# Designing a minibinder against a bacterial mRNA interferase

The target is a bacterial mRNA interferase, a type of enzyme that cleaves messenger RNA. The site lies on a short helix and its flanking loops, where acidic and hydrophobic side chains sit close together.

Target sequence: MTWKWGVFLADLNPVIGSEQKGKRPVLVVSDEDFNSLMPVVTVVPITSLKPRRRVYPNEAMLEKGVAGLEARSLALAHQIRTISKERLVTRIGVVTEEAVRGAVVDALKVHLNI

Starting binder, 76 residues: SNNLTPAERAQKIKTKKARVIEQKAAKASSKVQLKAQLAKGGAGSPREIRKLRALIELAPHYIAQTKRQIRELKAQ

Predicted starting complex, target first:
Amino acid sequence: MTWKWGVFLADLNPVIGSEQKGKRPVLVVSDEDFNSLMPVVTVVPITSLKPRRRVYPNEAMLEKGVAGLEARSLALAHQIRTISKERLVTRIGVVTEEAVRGAVVDALKVHLNI
Amino acid sequence: SNNLTPAERAQKIKTKKARVIEQKAAKASSKVQLKAQLAKGGAGSPREIRKLRALIELAPHYIAQTKRQIRELKAQ
């Protein structure tokens, strides 16, 4: 299975006591060779881009239709996390556009200063 | 996990067995790619060589982990 650049619905544990339940879209950004070996993947959460929401340099905009997303969205590089593959419920799509992949990488580089 | 039906447990076992196959294939592929990189001598990529060596070193650990999880599921 190809993991990198895939957009999945993920079942993320809520923070103790109060967190929203439900599945959230995530973008897999970890290296595909490590993805094939390890029981985890590293992801960037995706959220809908609300009107007047600023897009900061450690975020990447995903236009409507990218990877099958139904609305303009943000990949939140500052919320990068490693999760079990078992949390990946269903594949929504894949980011194939090199410009979009580059924007996500650039947002990660800004956030991690690398 | 603790409340798996027999069908859910069987499916988890099947999925983990497929993961062992994938992990073994990833190890074998990394060995082939490492040999190709080293054959390039100075034209090889130090970054790729470091990654491939790490993948080969880690593979036995993750394969053993997955096999242990299969044994635990079968013991339920």

The binder faces the site with two helices. On helix 1, Lys16 forms a salt bridge with target Glu86, and Gln23 hydrogen-bonds to the backbone of target Leu37. On helix 2, Lys51 pairs with target Asp31 and Asp33, while Leu55, Ala59 and Tyr62 gather around target Leu37.

All structures and binding effects here are computed estimates that only experiments could confirm. Mutations are always in the binder, and each variant is compared with the baseline, meaning the best design so far.

## The faces of the two binder helices

The first variant is Lys51Asn + Ala54Tyr + Leu55Tyr, all on helix 2. Lys51 lies against target Phe34 as well as the aspartates, Ala54 grazes that same ring, and Leu55 rests on target Asp33, Phe34 and Leu37. The variant is predicted to bind far more weakly, and no reliable complex emerges. Lost charge pairing and crowding by the tyrosines are both plausible causes.

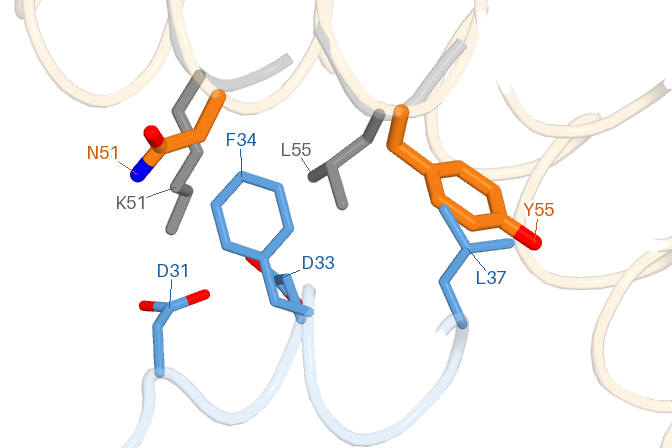
Leu55Tyr and Lys51Asn overlaid on the baseline pose, with old side chains in gray, new ones in orange, and target Asp31, Asp33, Phe34 and Leu37 in blue. In every panel, a dashed line is a polar contact in that particular model; only those that persist from model to model count as bonds in the text.

Ala26Ile + Glu57Ala changes a helix 1 alanine that just reaches target Ser36 and a helix 2 glutamate with no lasting target contact. It comes out ahead in the prediction and becomes the baseline. Ile26 now packs against target Ser36, and binder Ala54 settles onto target Phe34. The larger side chain may fill a gap, though removing a negative charge could also suit this acidic site.

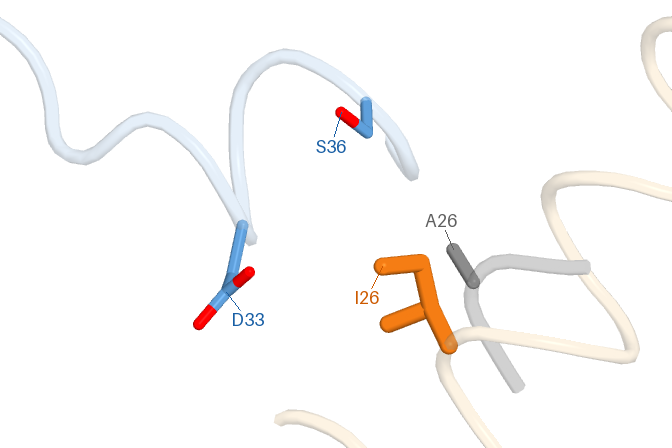
Ala26Ile beside target Asp33 and Ser36.

In Leu55Ala + Tyr62Arg, the outgoing leucine contacts target Asp33 and Phe34, and the tyrosine covers target Leu37, Met38 and Pro39. The pair is expected to hurt badly, and the binder can no longer be placed with confidence. Alanine probably leaves a hollow, while arginine brings charge to a nonpolar patch.

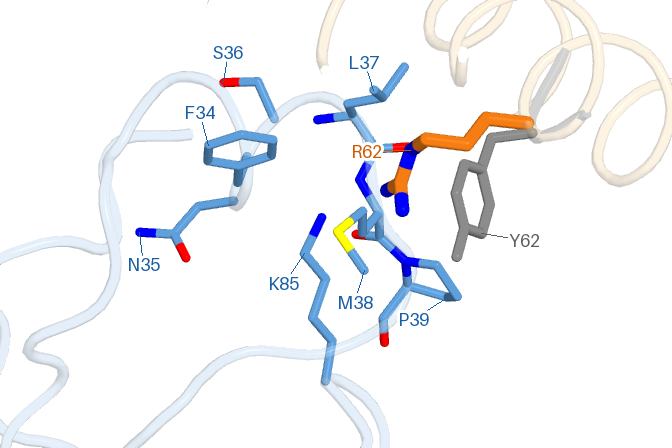
Tyr62Arg overlaid on the baseline pose, near target Phe34 through Pro39 and Lys85.

Leu55Tyr + Leu58Arg + Tyr62Phe alters the same two packing residues along with Leu58, which brushes target Phe34 and Leu37. Predicted binding is much weaker, with no dependable pose. Phenylalanine keeps the aromatic ring, so bulk at 55 or charge at 58 seems the likelier cause, although the mutations are not tested separately.

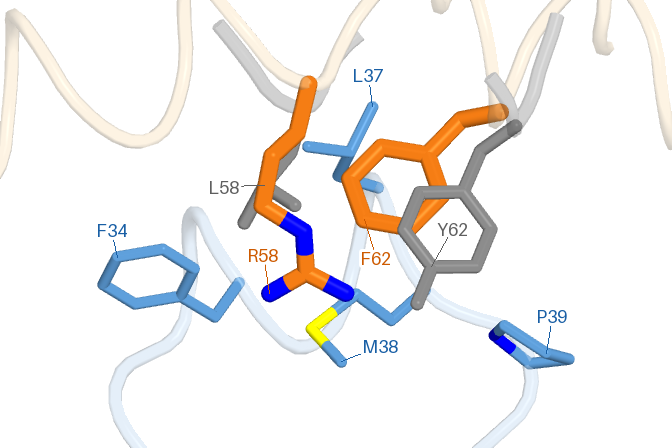
Tyr62Phe and Leu58Arg overlaid on the baseline pose, with target Phe34, Leu37, Met38 and Pro39.

Glu22Leu + Lys51Asn replaces a helix 1 glutamate lightly touching target Ser36 and the lysine that bridges target Asp31 and Asp33. This variant falls far behind in the prediction and has no well-defined placement. It shares Lys51Asn with the first variant, which points toward the lysine: asparagine is shorter and neutral, so it cannot form those salt bridges.

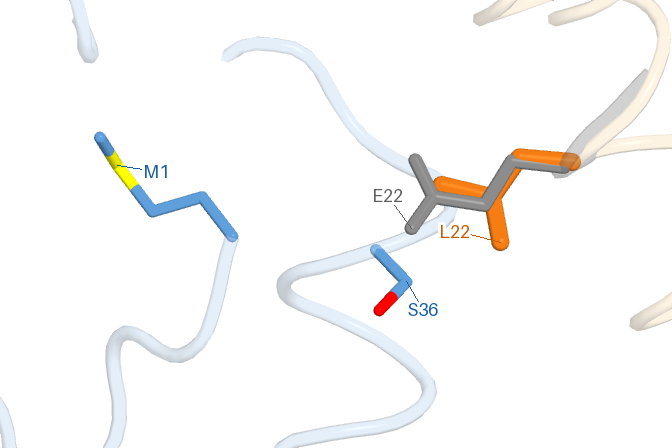
Glu22Leu overlaid on the baseline pose, with target Met1 and Ser36.

Next is Gln23Met + Ile26Tyr + Tyr62Leu. Gln23 both packs against target Leu37 and bonds to its backbone, Ile26 meets target Ser36, and Tyr62 spans target Leu37 to Pro39. The variant is predicted to bind far more weakly. Met23 keeps the packing without the hydrogen bond, Leu62 misses target Pro39, and binder Arg19 loses a bond to the backbone of target Met38. Tyr26 gains a hydrogen bond to target Asp33, but binder Glu48 also sits near that like charge. The new bond apparently cannot offset the losses.

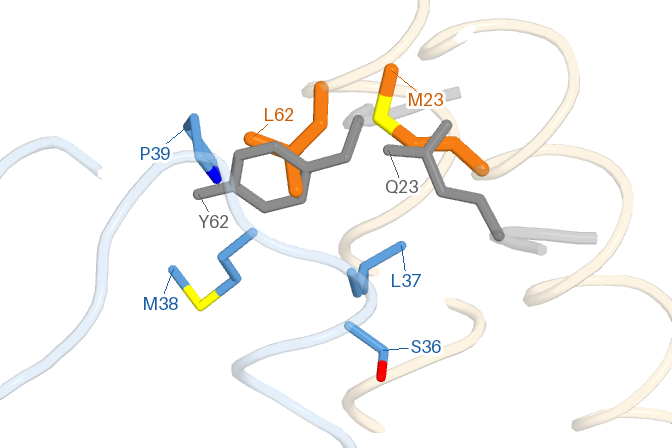
Tyr62Leu and Gln23Met against target Ser36, Leu37, Met38 and Pro39.

## The acidic patch and its neighbors

Ile26Leu + Ser30Thr + Gln33Arg runs along helix 1. Of the old residues, only Ile26 holds a steady contact, with target Ser36. The variant is predicted to bind more tightly, and all three mutations carry forward. Leu26 reaches target Leu37 as well as Ser36, Thr30 makes no lasting contact, and binder Arg33 forms a salt bridge with target Asp33. The added charge pair is an attractive explanation, but the broader packing may contribute too.

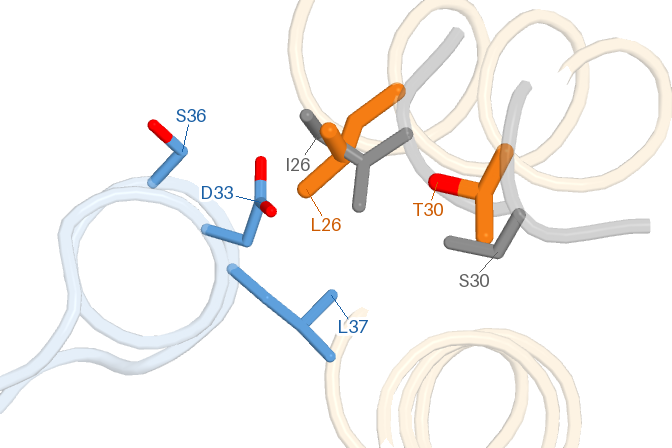
Ile26Leu and Ser30Thr with target Asp33, Ser36 and Leu37.

Arg19Gln + Lys51Tyr + Tyr62Ile involves both helices. In this baseline, Arg19 hydrogen-bonds to the backbone of target Ser36, Leu37 and Met38, despite the positive target Lys85 nearby. Lys51 holds the target aspartates, and Tyr62 covers target Leu37 to Pro39. The combination is expected to hurt greatly and yields no trustworthy pose. Backbone bonding, charge pairing and nonpolar packing may all suffer at once.

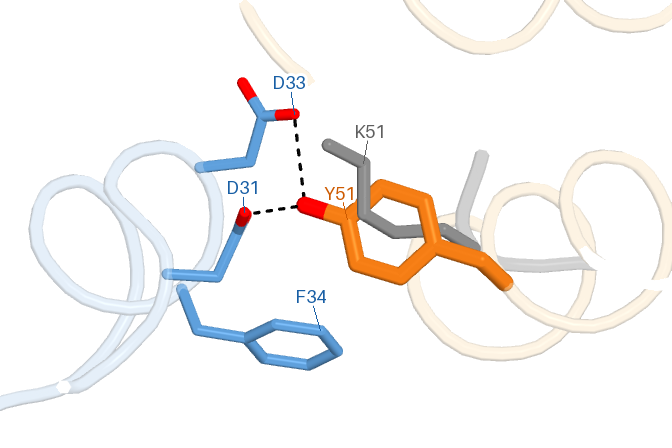
Lys51Tyr near target Asp31, Asp33 and Phe34.

Lys16Phe + Ala59Lys changes two residues whose contacts are now faint, Lys16 with target Glu86 and Ala59 with target Leu37. It comes out behind in the prediction. Phe16 remains marginal and Lys59 packs against target Leu37, but binder Arg19 loses its backbone hydrogen bonds. A long side chain at 59 may disturb the fit around that leucine.

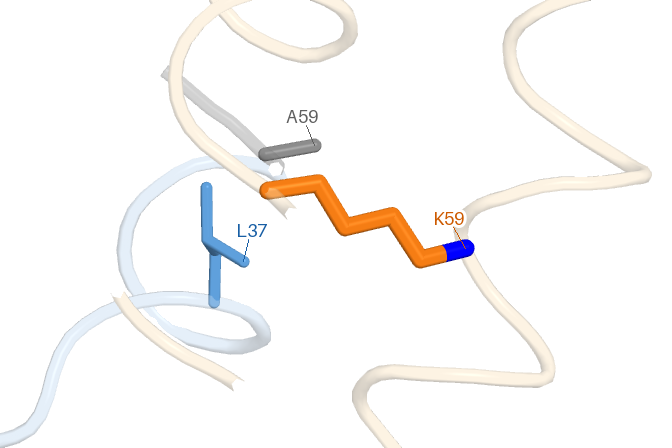
Ala59Lys next to target Leu37.

Lys51Tyr + Tyr62Asn exchanges the partner of target Asp31 and Asp33 and the ring lying over target Leu37, Met38 and Pro39. Much weaker binding is predicted, and the binder's position becomes uncertain. The likely problem is a double mismatch, with an uncharged ring facing the acids and a small polar amide facing the hydrophobic patch.

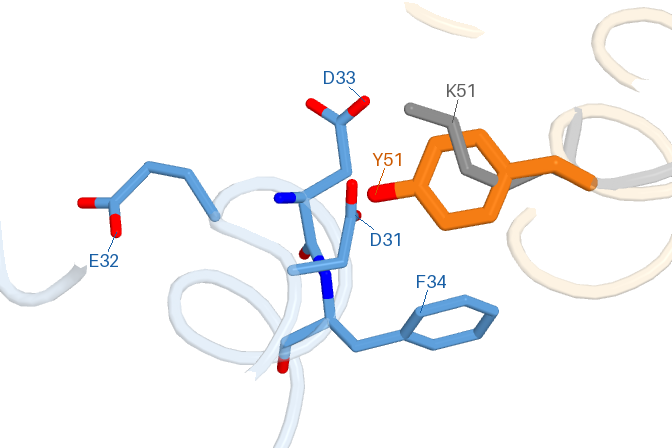
Lys51Tyr overlaid on the baseline pose, with target Asp31, Glu32, Asp33 and Phe34.

In Leu26Ser + Arg33Leu + Lys51Asn, the old leucine rests on target Ser36 and Leu37, and both basic residues form salt bridges with target Asp33, the lysine with target Asp31 too. The prediction puts this variant far behind, without a credible bound arrangement. The acidic patch presumably loses its positive partners, while serine offers little packing surface.

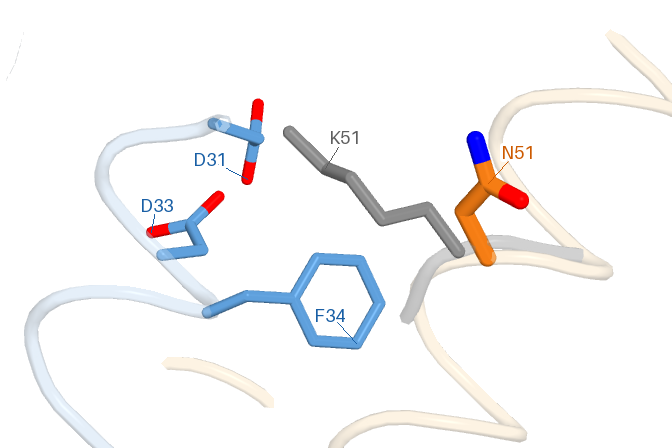
Lys51Asn overlaid on the baseline pose, with target Asp31, Asp33 and Phe34.

Lys51Asn + Tyr62Ile again changes the lysine at the target aspartates and the tyrosine over target Leu37 to Pro39. It is predicted to bind far more weakly. Ile62 keeps the tyrosine's packing partners, but Asn51 merely grazes target Phe34, and its salt bridges are gone. Binder Gln23 loses its backbone bond and Arg19 loses part of its bonding, although Lys16 pairs with target Glu86. This suggests that binder Arg33 cannot stand in for Lys51.

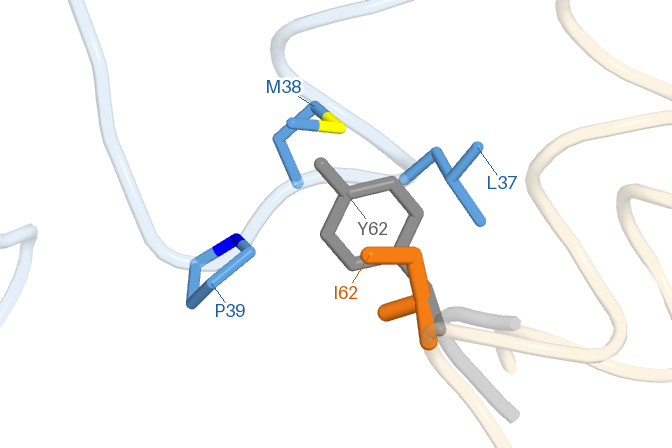
Tyr62Ile against target Leu37, Met38 and Pro39.

## The end of the target helix and the adjoining loop

Arg19Pro + Leu55Phe replaces the arginine bonded to the backbone of target Ser36 to Met38 and the leucine seated on target Asp33, Phe34 and Leu37. The pair is expected to hurt severely. The binder shifts, leaving Pro19 just in reach of target Pro39 and Phe55 against target Asp31, Asp33 and Phe34. New contacts form, including binder Lys16 with target Glu86, but binder Lys51 and Ala54 leave target Phe34, and Tyr62 leaves target Leu37. Proline cannot donate hydrogen bonds and may distort helix 1, while phenylalanine may be too bulky for the original fit.

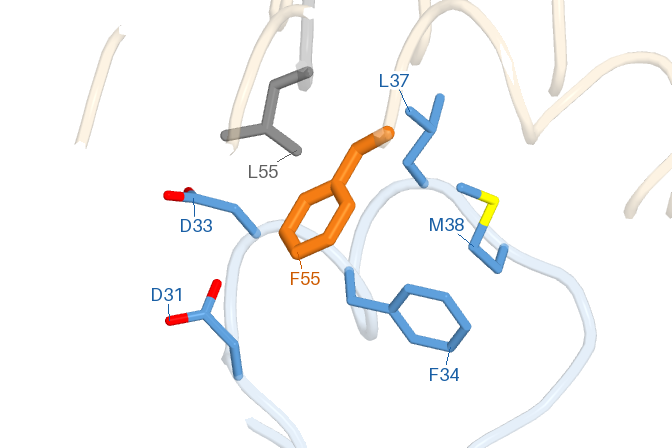
Leu55Phe among target Asp31, Asp33, Phe34, Leu37 and Met38.

Tyr62Ala + Ala64Lys trims the ring covering target Leu37 to Pro39 and changes a nearby alanine with no steady target partner. Predicted binding is weaker. Ala62 reaches only target Leu37, Lys64 finds no partner, and binder Arg19 loses its bond to target Ser36. Uncovering target Met38 and Pro39 is the probable cost.

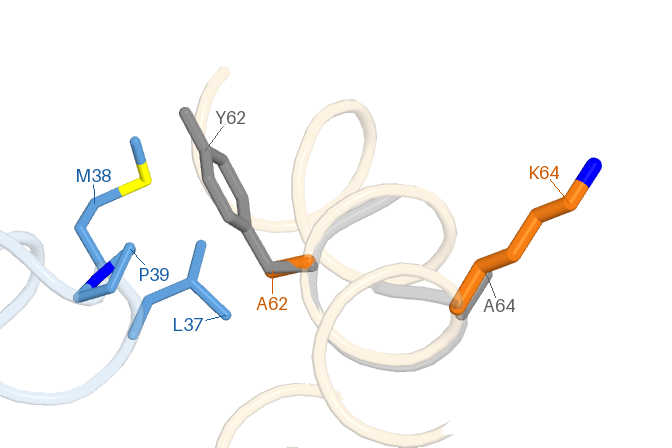
Tyr62Ala and Ala64Lys with target Leu37, Met38 and Pro39.

Gln23Tyr + Leu26Val alters the glutamine bonded to the backbone of target Leu37 and the leucine lying on target Ser36 and Leu37. The variant comes out behind in the prediction. Tyr23 packs against target Leu37 and Met38 without the hydrogen bond, and Val26 no longer reaches target Ser36. Binder Arg19 also loses its backbone bonds, while Lys16 pairs with target Glu86. The gains seem a poor trade for hydrogen bonding at the end of the target helix.

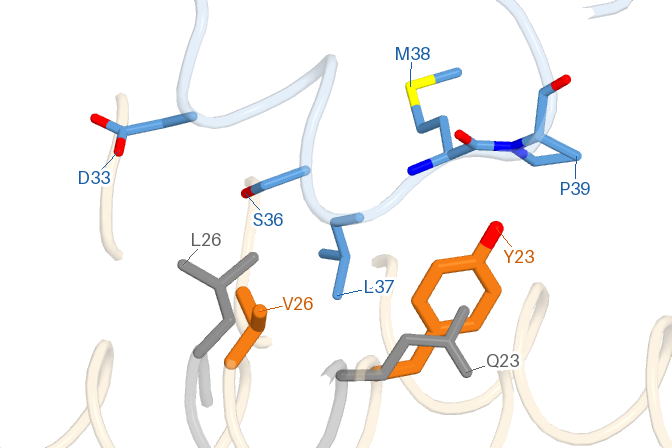
Gln23Tyr and Leu26Val near target Asp33 and Ser36 through Pro39.

Leu26Ile + Ala28Lys restores isoleucine at the position facing target Ser36 and Leu37 and replaces a helix 1 alanine that has no stable target contact. The pair is expected to help, and it becomes the baseline. Ile26 keeps the same partners, Lys28 gains none, and binder Arg19 gives up its bond to target Met38, so the contacts do not explain the gain. The result does caution against crediting leucine for the earlier improvement that included Ile26Leu.

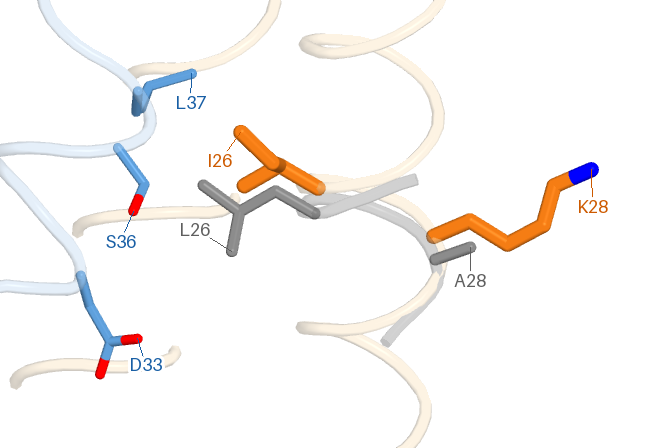
Leu26Ile and Ala28Lys with target Asp33, Ser36 and Leu37.

Gln23Leu + Leu58Met swaps the glutamine bonded to the backbone of target Leu37 and a helix 2 leucine now resting on target Phe34. It comes out about level in the prediction, so the baseline stays. Leu23 packs against target Leu37, and Met58 extends across target Phe34, Leu37 and Met38, while binder Ala59 loses contact with target Leu37. Added nonpolar packing may roughly repay the missing hydrogen bond.

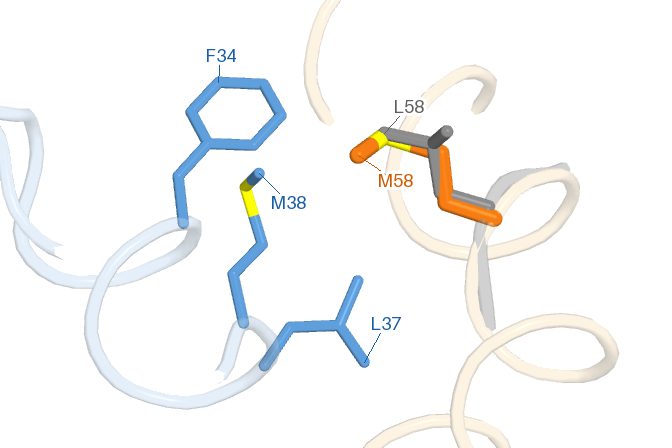
Leu58Met beside target Phe34, Leu37 and Met38.

Tyr62Gln + Gln65Val changes the ring over target Leu37 to Pro39 and a glutamine, one turn along helix 2, that skims target Pro39. This variant is predicted to bind more weakly. Gln62 contacts only target Leu37, and Val65 has no lasting contact. As with alanine at 62, reduced coverage of the target loop is the likely reason.

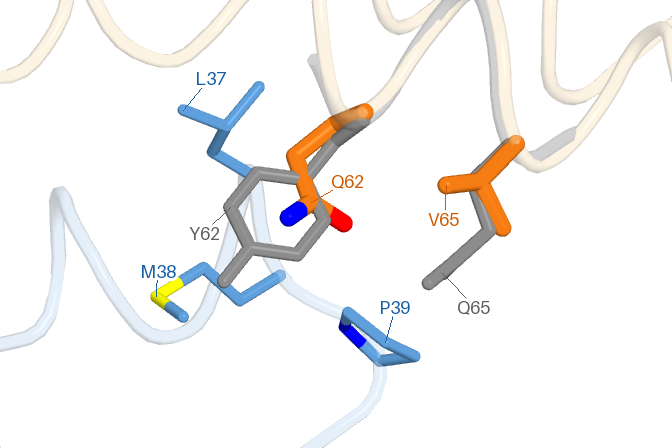
Tyr62Gln and Gln65Val with target Leu37, Met38 and Pro39.

Thr15Val + Arg19Met + Ile26Ala lies on helix 1. Thr15 has no steady partner, Arg19 bonds to the backbone of target Ser36 and Leu37, and Ile26 packs against those same residues. Together the mutations are expected to hurt. Val15 remains unengaged, Met19 only brushes target Lys85, and Ala26 scarcely reaches target Ser36. Binder Lys51, Ala54 and Leu55 each lose some packing, while Lys12 and Lys16 gain salt bridges with target Glu86. Those outlying pairs apparently cannot make up for a looser center.

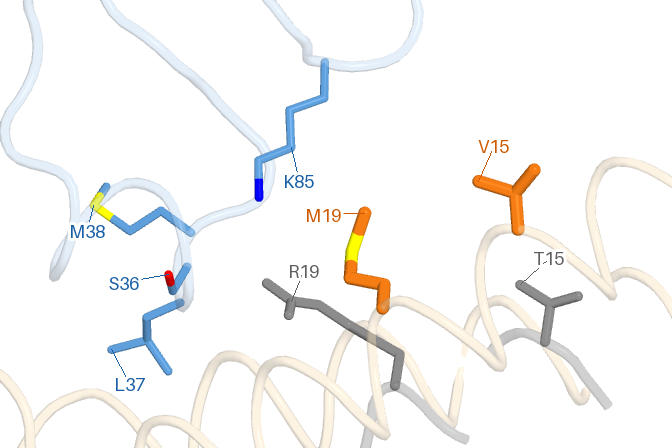
Arg19Met and Thr15Val near target Ser36, Leu37, Met38 and Lys85.

## The interface as a whole

The best design is the baseline established by Leu26Ile + Ala28Lys. Relative to the start it carries Ala26Ile + Ala28Lys + Ser30Thr + Gln33Arg + Glu57Ala. It is predicted to bind far more tightly than the starting binder, and its interface is modelled with confidence.

Final binder sequence: SNNLTPAERAQKIKTKKARVIEQKAIKKSTKVRLKAQLAKGGAGSPREIRKLRALIALAPHYIAQTKRQIRELKAQ

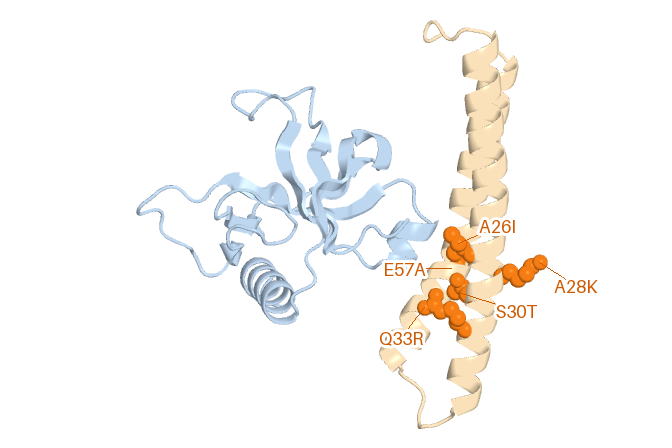
The final complex, with the target in pale blue, the binder in pale orange, and side chains that differ from the start as orange spheres.

Because every variant combines mutations, preferences at single positions remain inferences. At target Asp31 and Asp33, the predictions favor long, positive side chains, supplied by binder Lys51 and Arg33. At target Ser36 and Leu37, they favor hydrogen bonds to the backbone from binder Arg19, with a sizeable aliphatic residue such as isoleucine at 26. Binder Gln23 adds a backbone bond, though leucine there is tolerated alongside Met58.

Over target Phe34, Leu37, Met38 and Pro39, the predictions favor a closely fitted nonpolar face on the binder: leucine at 55, leucine or methionine at 58, small alanines at 54 and 59, and a broad tyrosine ring at 62. They disfavor variants that neutralize binder position 51, replace Arg19, shrink 62, resize 55 or put charge into this face. Salt bridges gained at target Glu86 do not rescue predicted binding when the central contacts are lost.